# Redesigning a minibinder for a Treponema hydrolase, swap by swap

The target is L-2-amino-thiazoline-4-carboxylic acid hydrolase from an unclassified Treponema, possibly one domain of it.

Target sequence: MANIVNVPSIKEEKIDLARMCIEHRATWMALTYEEMEKAGMDAEKITRAAVKRCGNIHGLGIKARCSDPSDVTVFNEVFLFEDGKKNFEINVTDVDKKHLNAEFHYCALVAAWQKLGLSKEKIELFCDIAMDGDRGIAESMGLKFELGDTISHGCATCKLEFRK

Starting minibinder, the first reference: SVYDKMLDLLLEVKKKDSVAFQSVVAPSYDYLVYRMGGLKDIKGLSDDEVIEKIKEKVKDMIDIFKKN

In silico complex, binder last:
Amino acid sequence: MANIVNVPSIKEEKIDLARMCIEHRATWMALTYEEMEKAGMDAEKITRAAVKRCGNIHGLGIKARCSDPSDVTVFNEVFLFEDGKKNFEINVTDVDKKHLNAEFHYCALVAAWQKLGLSKEKIELFCDIAMDGDRGIAESMGLKFELGDTISHGCATCKLEFRK
Amino acid sequence: SVYDKMLDLLLEVKKKDSVAFQSVVAPSYDYLVYRMGGLKDIKGLSDDEVIEKIKEKVKDMIDIFKKN
Repeated sequence: MANIVNVPSIKEEKIDLARMCIEHRATWMALTYEEMEKAGMDAEKITRAAVKRCGNIHGLGIKARCSDPSDVTVFNEVFLFEDGKKNFEINVTDVDKKHLNAEFHYCALVAAWQKLGLSKEKIELFCDIAMDGDRGIAESMGLKFELGDTISHGCATCKLEFRK
Repeated sequence: SVYDKMLDLLLEVKKKDSVAFQSVVAPSYDYLVYRMGGLKDIKGLSDDEVIEKIKEKVKDMIDIFKKN
């Protein structure tokens, strides 16, 4: 498996703060998962269900903020709002009324899991679980979600697509 | 932007009281960003009005935390 390369290029105190807050929720997910495993539970099934439900809730919030929830350009403005893009070093590669393609050049979730000393295989799994959050958002918006490359698999970026 | 002003606020809170920040404010980040930040779009509030509401909420969280 390819080595994970996850190095931020943006180094600003406020972005570091935002990333620390995001890492907090990633850490919670990972530690909760491990405690479920210790208790003999199906941690993956439970965590995927929870992450997707969380995504459904967030997606309803995004939808309520959209001036036109049927227009993917509006979804992009709310979901990948300009000032928040620095957190994951997001580049929107294409967007129109029907679809959104974005590349994430840094992942604060992966960074949190690396700091916990988790195995490469565990980080790949947790990244895949986290995508259930994006699937939940897409479901609430009435969109399809597709995942391409990911940093957790050793790719340079994570490639995400939301489309009608 | 509201988000940028919110980060200014959160950074000042962290510098003033890192324990309170980590215990109650950092876990609330997503709520502050999405729920409170969204009030601008949902209720038509100005940036300044949203920021004042966020300040009030953060102060309330810290006050409750310190009473325990």

No binding experiment stands behind what follows; the structures, the contacts and the outcomes are all computed predictions.

## 1. Asparagine at Leu11, tryptophan at Asp30

Would asparagine in place of Leu11, together with tryptophan in place of Asp30, be predicted to leave the binder holding the target any differently from the reference?

Result: Yes, far more weakly, by prediction. The starting design stays the reference. There, Leu11 on helix 1 packs against the target's Glu13, and Asp30 on helix 2 forms a salt bridge with the target's Arg25. The variant gives no pose reliable enough to show what replaces them. Asparagine is polar where leucine was greasy, and tryptophan cannot carry aspartate's charge, so both swaps plausibly hurt, but the pair can't be separated.

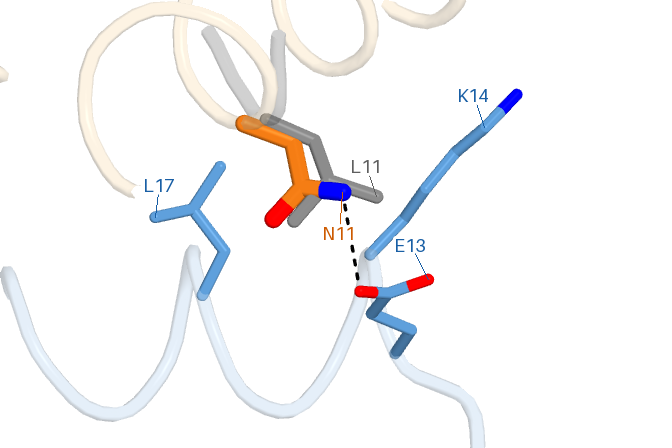
Asparagine in place of Leu11, with the old side chain in gray, the new one in orange and the target's Glu13, Lys14 and Leu17 in blue. In every panel, a dashed line is a polar contact in that particular model; the description keeps to bonds found in a majority of the models.

## 2. Glutamate at Asp4, glycine at Pro27

We are deciding which designs to keep. Should the variant with glutamate in place of Asp4 and glycine in place of Pro27 be expected to bind the target worse than the reference?

Result: Yes, far worse, as predicted, so the reference is unchanged. Asp4, on helix 1, makes a salt bridge with the target's Lys14, and Pro27, on helix 2, packs against the target's His24. No trustworthy pose comes back for the variant. Glutamate keeps the negative charge, while glycine has no side chain to offer His24, so the proline's loss may matter more. That is only an inference, since the two swaps were made together.

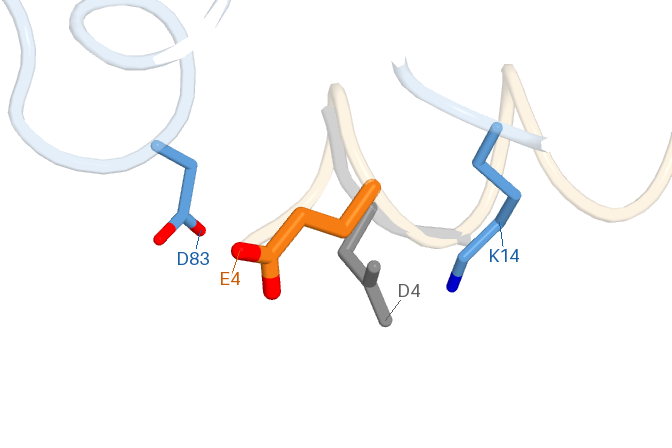
Glutamate in place of Asp4, laid onto the earlier design's pose, with the target's Lys14 and Asp83.

## 3. Methionine at Ala26

Is binding to the target predicted to be preserved with methionine in place of Ala26?

Result: Preserved and improved, according to the prediction. This variant becomes the reference. Ala26 sits on helix 2, where its small side chain just grazes the target's Cys21. Methionine reaches further, packing against Met20, Cys21 and His24. Phe21 of the binder gives up its own packing on Met20 and Cys21, keeping Leu17. The likely reason for the net gain is that a longer, greasy side chain covers more of this surface than alanine can.

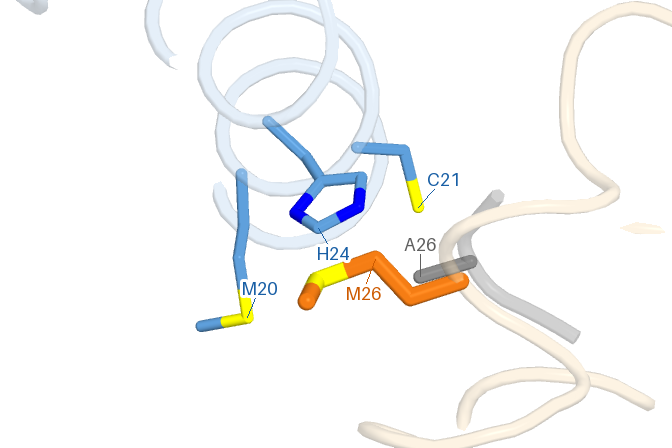
Methionine in place of Ala26, with the target's Met20, Cys21 and His24.

## 4. Isoleucine at Val33

Does isoleucine in place of Val33 weaken or strengthen predicted binding to the target?

Result: Neither; the prediction holds steady, and the reference stays. Val33, on helix 2, has only a faint contact with the target's Phe81, and isoleucine has no lasting contact at all. Nearby, the binder's Tyr29 gains a hydrogen bond to the target's Asn87 but loses its packing on Ile22. The swap trades one greasy side chain for a slightly larger one at a spot that was contributing little, which probably explains the small effect.

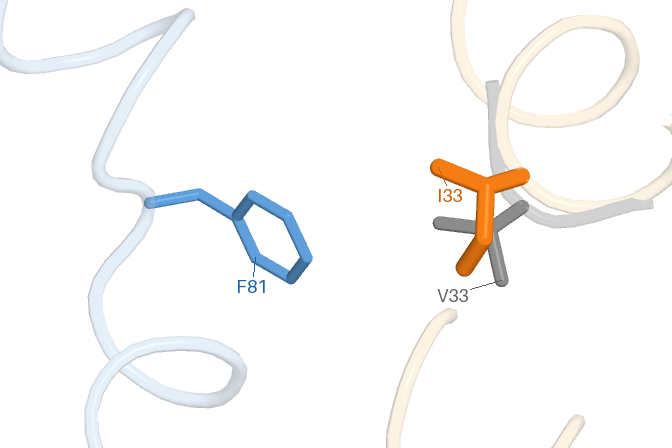
Isoleucine in place of Val33, with the target's Phe81.

## 5. Glutamate at Tyr29, serine at Val33

Does putting glutamate in place of Tyr29 and serine in place of Val33 weaken predicted binding?

Result: Yes, it does, and by a large predicted margin. The reference is kept. Tyr29, on helix 2, packs against Ala18, Cys21 and Ile22 of the target, whereas Val33 touches Phe81 only lightly. The variant's interface can't be modelled with any confidence. Glutamate puts a charge where an aromatic ring lay against mostly nonpolar neighbors, a plausible cause of trouble. Serine came along too, though, so its share remains unknown.

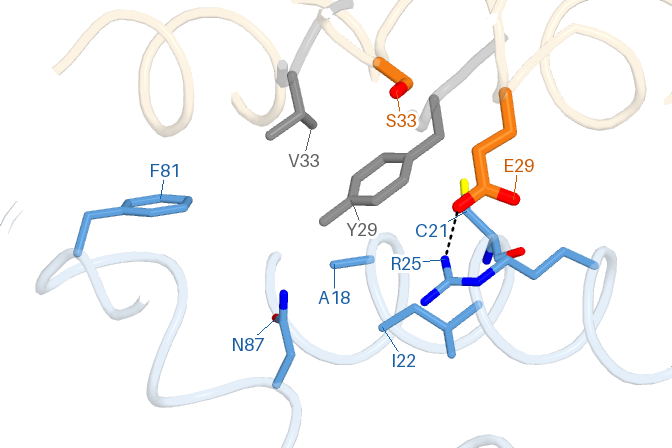
Glutamate in place of Tyr29 and serine in place of Val33, with the target's Ala18, Cys21, Ile22, Arg25, Phe81 and Asn87.

## 6. Valine at Phe21

Is the variant with valine in place of Phe21 predicted to strengthen or weaken binding to the target?

Result: Predicted to weaken it, and severely. The reference does not change. Phe21 lies on helix 2 and packs against the target's Leu17. With valine, the modelled complex is too uncertain to say what contact survives. Valine is still greasy, but it is much smaller and has no ring, so the probable problem is lost bulk rather than lost greasiness. This swap was made alone, so the predicted drop belongs to position 21.

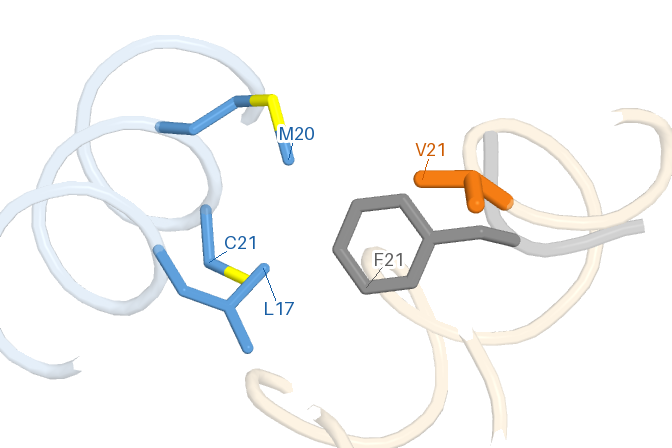
Valine in place of Phe21, with the target's Leu17, Met20 and Cys21.

## 7. Phenylalanine at Met6, tyrosine at Gly38

Would phenylalanine in place of Met6, combined with tyrosine in place of Gly38, be predicted to change how well the binder holds the target?

Result: Yes, the prediction is stronger binding. Both swaps are carried into the new reference. The contacts don't explain why. Position 6, on helix 1, has no lasting contact with the target before or after. Position 38, on helix 2, brushes the target's Arg65 as glycine and does no more as tyrosine. The benefit may come from within the binder itself, but nothing here shows that, nor which swap matters.

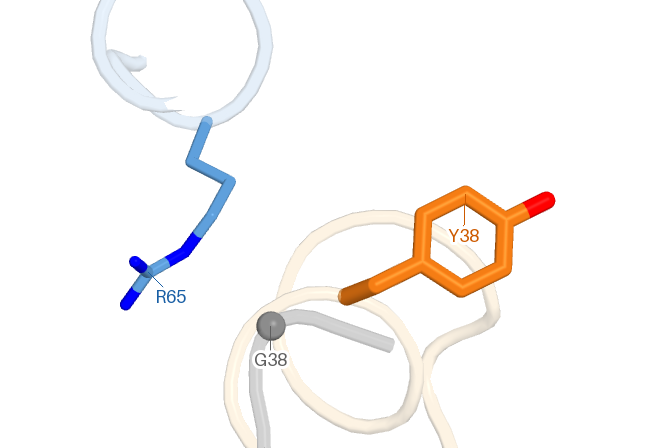
Tyrosine in place of Gly38, with the target's Arg65.

## 8. Glutamine at Gly37

May we ask whether the variant with glutamine in place of Gly37 should be expected to bind the target worse than the reference?

Result: No, it is predicted to bind better, and it becomes the reference. Gly37, on helix 2, lies beside the target's Arg65 but has no side chain to engage it. Glutamine both packs against Arg65 and hydrogen-bonds to it. On helix 1, the binder's Leu10 also picks up packing on the target's Leu17. A polar side chain with some length suits a neighbor as long and polar as arginine, which is the likely source of the gain.

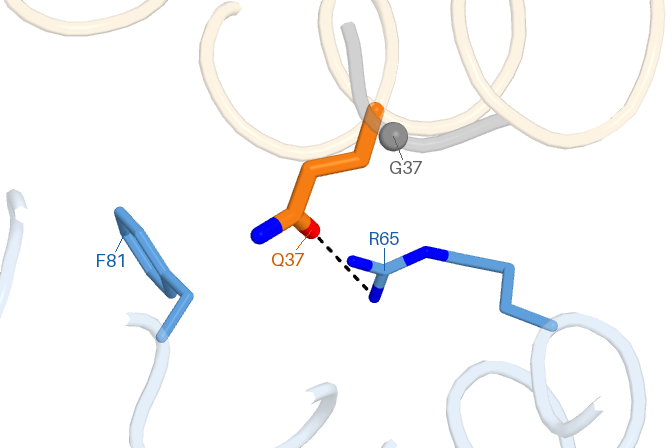
Glutamine in place of Gly37, with the target's Arg65 and Phe81.

## 9. Leucine at Phe21

Is binding to the target expected to survive intact with leucine in place of Phe21?

Result: No, it's predicted to be reduced, so the reference stands. Phe21's packing on the target's Leu17 fades to a light touch. On helix 1, the binder's Lys14 gains a salt bridge with the target's Glu13 but loses its packing on Met20, while Lys15 loses its own salt bridge with Glu13. Asp8 no longer packs on the target's Lys14, though Leu11 now does. Leucine is greasy but lacks the aromatic ring, and it probably fills this spot less well.

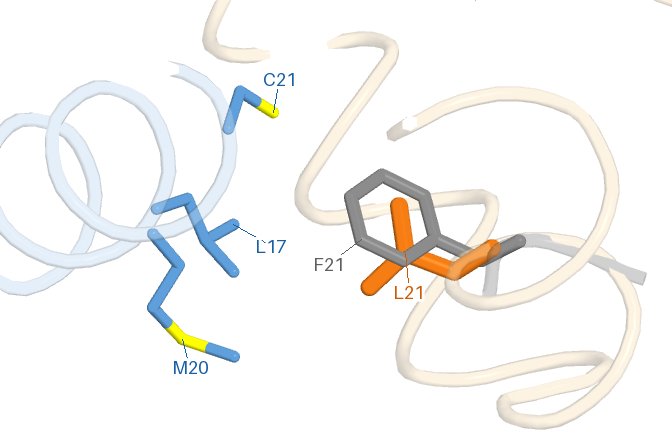
Leucine in place of Phe21, with the target's Leu17, Met20 and Cys21.

## 10. Leucine at Ser1

Does leucine in place of Ser1 weaken or strengthen the predicted binding?

Result: Neither; predicted binding is about level, and the reference remains. Ser1 sits in the loop before helix 1, where it packs against the target's Asp83 and hydrogen-bonds to it. Leucine's side chain can't make that bond, but the residue's backbone does bond to Asp83, joined by the backbones of Tyr3 and Asp4. These replacements probably offset what the serine gave.

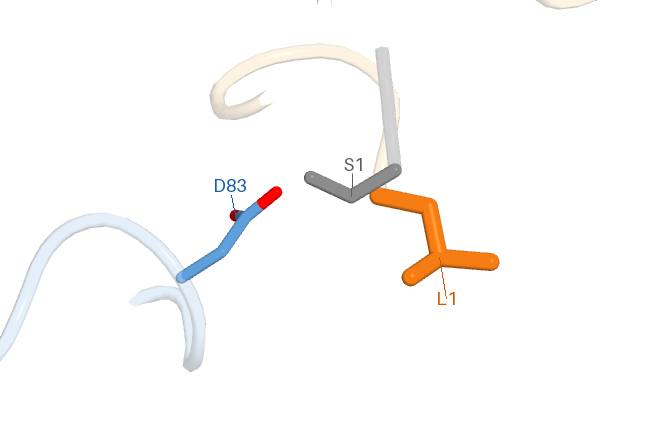
Leucine in place of Ser1, with the target's Asp83.

## 11. Valine at Leu11

Does valine in place of Leu11 weaken binding, as far as the prediction goes?

Result: Yes, it does, and the reference is retained. Leu11 now packs against both Glu13 and Leu17 of the target. Valine keeps both neighbors and adds the target's Lys14, while the binder's Asp8 loses its packing on that same lysine. This list of contacts doesn't clearly account for the decline. Valine's shorter side chain may simply fill the space less fully.

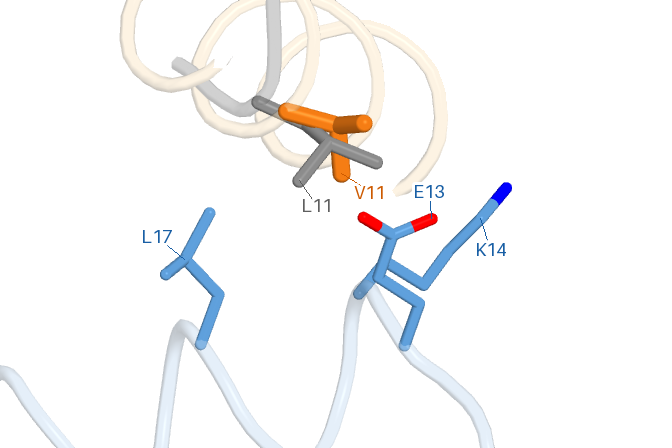
Valine in place of Leu11, with the target's Glu13, Lys14 and Leu17.

## 12. Proline at Leu11

Is the variant with proline in place of Leu11 predicted to strengthen or weaken binding to the target?

Result: Predicted to weaken it, by a wide margin; the reference holds. The same leucine, packed on Glu13 and Leu17 of the target, is replaced by a residue that tends to disrupt a helix when placed within one. That is the likely culprit, since position 11 falls inside helix 1. The model gives no dependable view of the new interface.

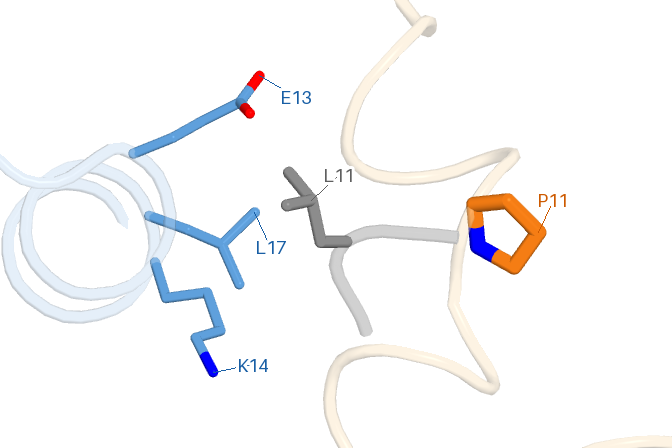
Proline in place of Leu11, laid onto the earlier design's pose, with the target's Glu13, Lys14 and Leu17.

## 13. Isoleucine at Asp41

Would isoleucine in place of Asp41 be predicted to leave binding to the target any different from the reference?

Result: Yes, weaker by prediction, so the swap is dropped. Asp41, on helix 2, packs against the target's Arg65 and forms a salt bridge with it. Isoleucine still packs there but has no charge to pair with the arginine, the probable reason for the decline. Gln37 shifts as well, exchanging its packing on Arg65 for packing on Phe81.

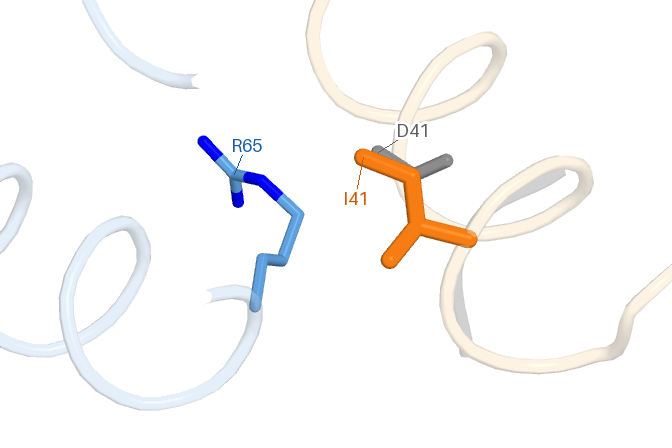
Isoleucine in place of Asp41, with the target's Arg65.

## 14. Histidine at Tyr3

Choosing what to keep, should we expect the variant with histidine in place of Tyr3 to bind the target worse than the reference?

Result: Yes, worse than the reference, which stays in place; this too is a prediction. Tyr3, on helix 1, packs against Phe81, Asp83 and Gly84 of the target and hydrogen-bonds to Asn87. Histidine keeps Phe81 and Asp83 but loses the other two. Ser1's packing on Asp83 and Leu10's on Leu17 disappear as well. Histidine is aromatic but smaller, and it likely can't cover all that tyrosine did.

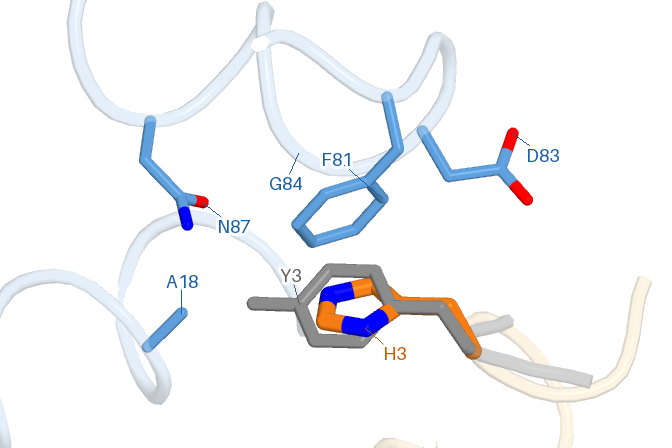
Histidine in place of Tyr3, with the target's Ala18, Phe81, Asp83, Gly84 and Asn87.

## 15. Proline at Asp30, phenylalanine at Ile42

Is predicted binding to the target preserved with proline in place of Asp30 and phenylalanine in place of Ile42?

Result: No, it's greatly reduced in the prediction, and neither swap is kept. Asp30 packs against the target's Arg25 and forms a salt bridge with it; proline has no stable contact with the target. Phe42, also on helix 2, packs on Arg65 as Ile42 did and adds Ala64, while neighboring Asp41 loses its packing on Arg65. The lost charge at position 30 is a likely contributor, though the paired swaps prevent a firm assignment.

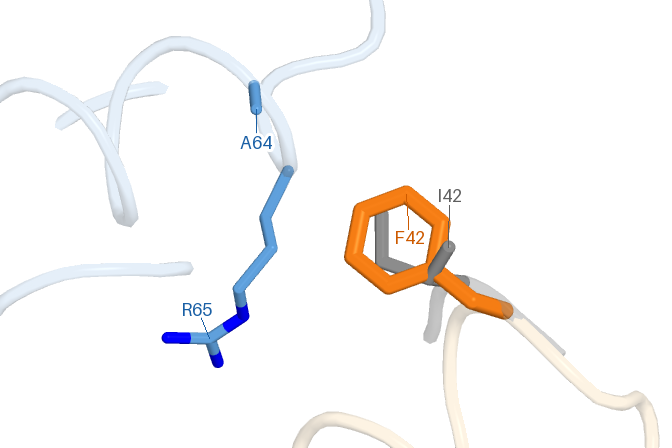
Phenylalanine in place of Ile42, with the target's Ala64 and Arg65.

## 16. Glutamate at Asp8

Does glutamate in place of Asp8 weaken or strengthen binding, by prediction?

Result: Neither; it's predicted to be steady, and the reference is unchanged. Asp8, on helix 1, packs against the target's Lys14 and forms a salt bridge with it. Glutamate does both as well. The two side chains share a negative charge and differ only modestly in length, which fits the flat outcome.

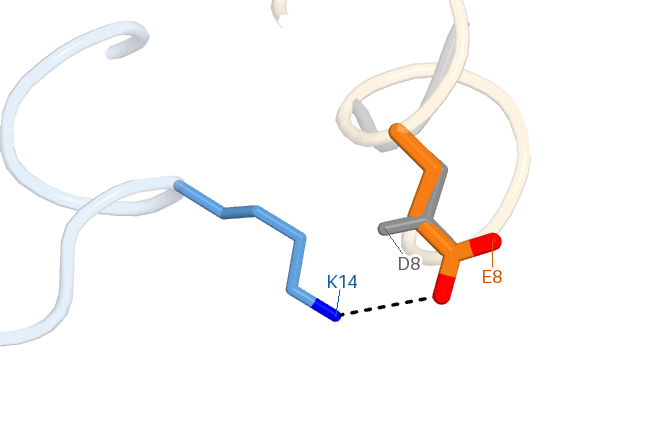
Glutamate in place of Asp8, with the target's Lys14.

## 17. Asparagine at Asp41

Does asparagine in place of Asp41 weaken predicted binding?

Result: Yes, it does, and the aspartate stays in the reference. Asparagine is nearly the same size as aspartate and still packs against the target's Arg65, but the salt bridge is gone. Because so little else differs, this swap points to the negative charge as what matters here, in agreement with the isoleucine variant.

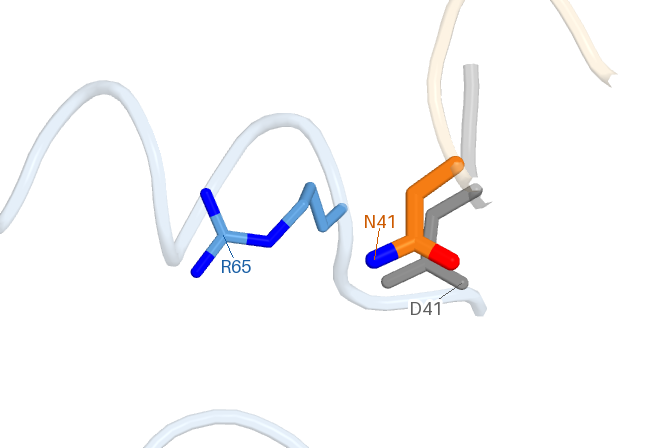
Asparagine in place of Asp41, with the target's Arg65.

## 18. Tryptophan at Leu7 and Gln37

Is the variant with tryptophan in place of both Leu7 and Gln37 predicted to strengthen or weaken binding to the target?

Result: Predicted to weaken it, heavily, so the reference is kept. Leu7, on helix 1, packs against Lys14 and Ala18 of the target, and Gln37 packs on and hydrogen-bonds to Arg65. The variant's contacts can't be read with confidence. Tryptophan is far bulkier than either residue and may not fit, but which site does the damage is unresolved.

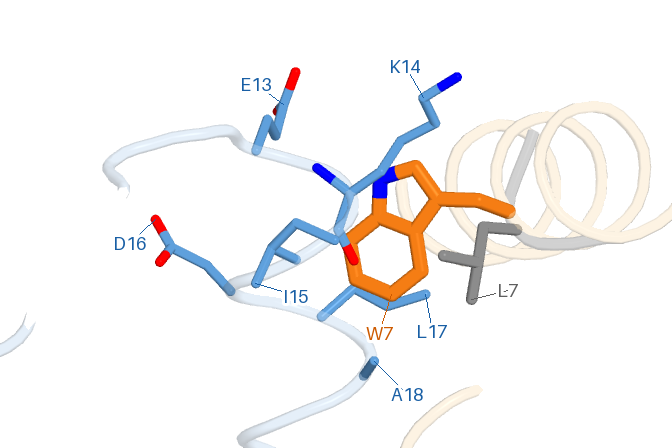
Tryptophan in place of Leu7, laid onto the earlier design's pose, with the target's Glu13, Lys14, Ile15, Asp16, Leu17 and Ala18.

## The best design

The overall best is the variant that introduced glutamine at Gly37. It also carries methionine at Ala26, phenylalanine at Met6 and tyrosine at Gly38, and is predicted to bind far better than the starting design.

Final sequence: SVYDKFLDLLLEVKKKDSVAFQSVVMPSYDYLVYRMQYLKDIKGLSDDEVIEKIKEKVKDMIDIFKKN

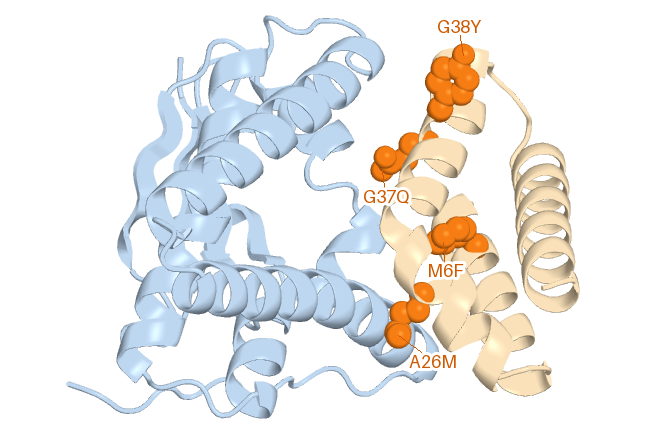
The whole final complex, with the target in pale blue, the binder in pale orange and the side chains that differ from the start as orange spheres.

## What this target wants from a binder

The predictions favor a greasy center with charged and polar contacts around it. Position 21 wants phenylalanine: leucine is predicted to be worse and valine far worse. Position 11 wants leucine, since even valine costs something and proline much more. Position 26 rewards a long, greasy side chain over the target's Met20, Cys21 and His24. Tyrosine is favored over histidine at position 3, and probably worth keeping at 29, though that position was only tested alongside another.

Around this center, the target's basic residues call for partners. Arg65 favors aspartate at 41, with its charge intact, and glutamine rather than glycine at 37. Lys14 accepts either aspartate or glutamate at position 8. Aspartate at 30, facing Arg25, looks valuable, but both of its replacements came with a second swap. Positions 1 and 33 tolerate the single greasy swaps tried there.

What to avoid, on these predictions, is shrinking the greasy contacts, removing the charge at 41, or placing proline within helix 1. Tryptophan at 7 and 37 together also looks costly, with the blame unassigned. The gain from the paired swaps at 6 and 38 is a reminder that contacts with the target don't explain everything.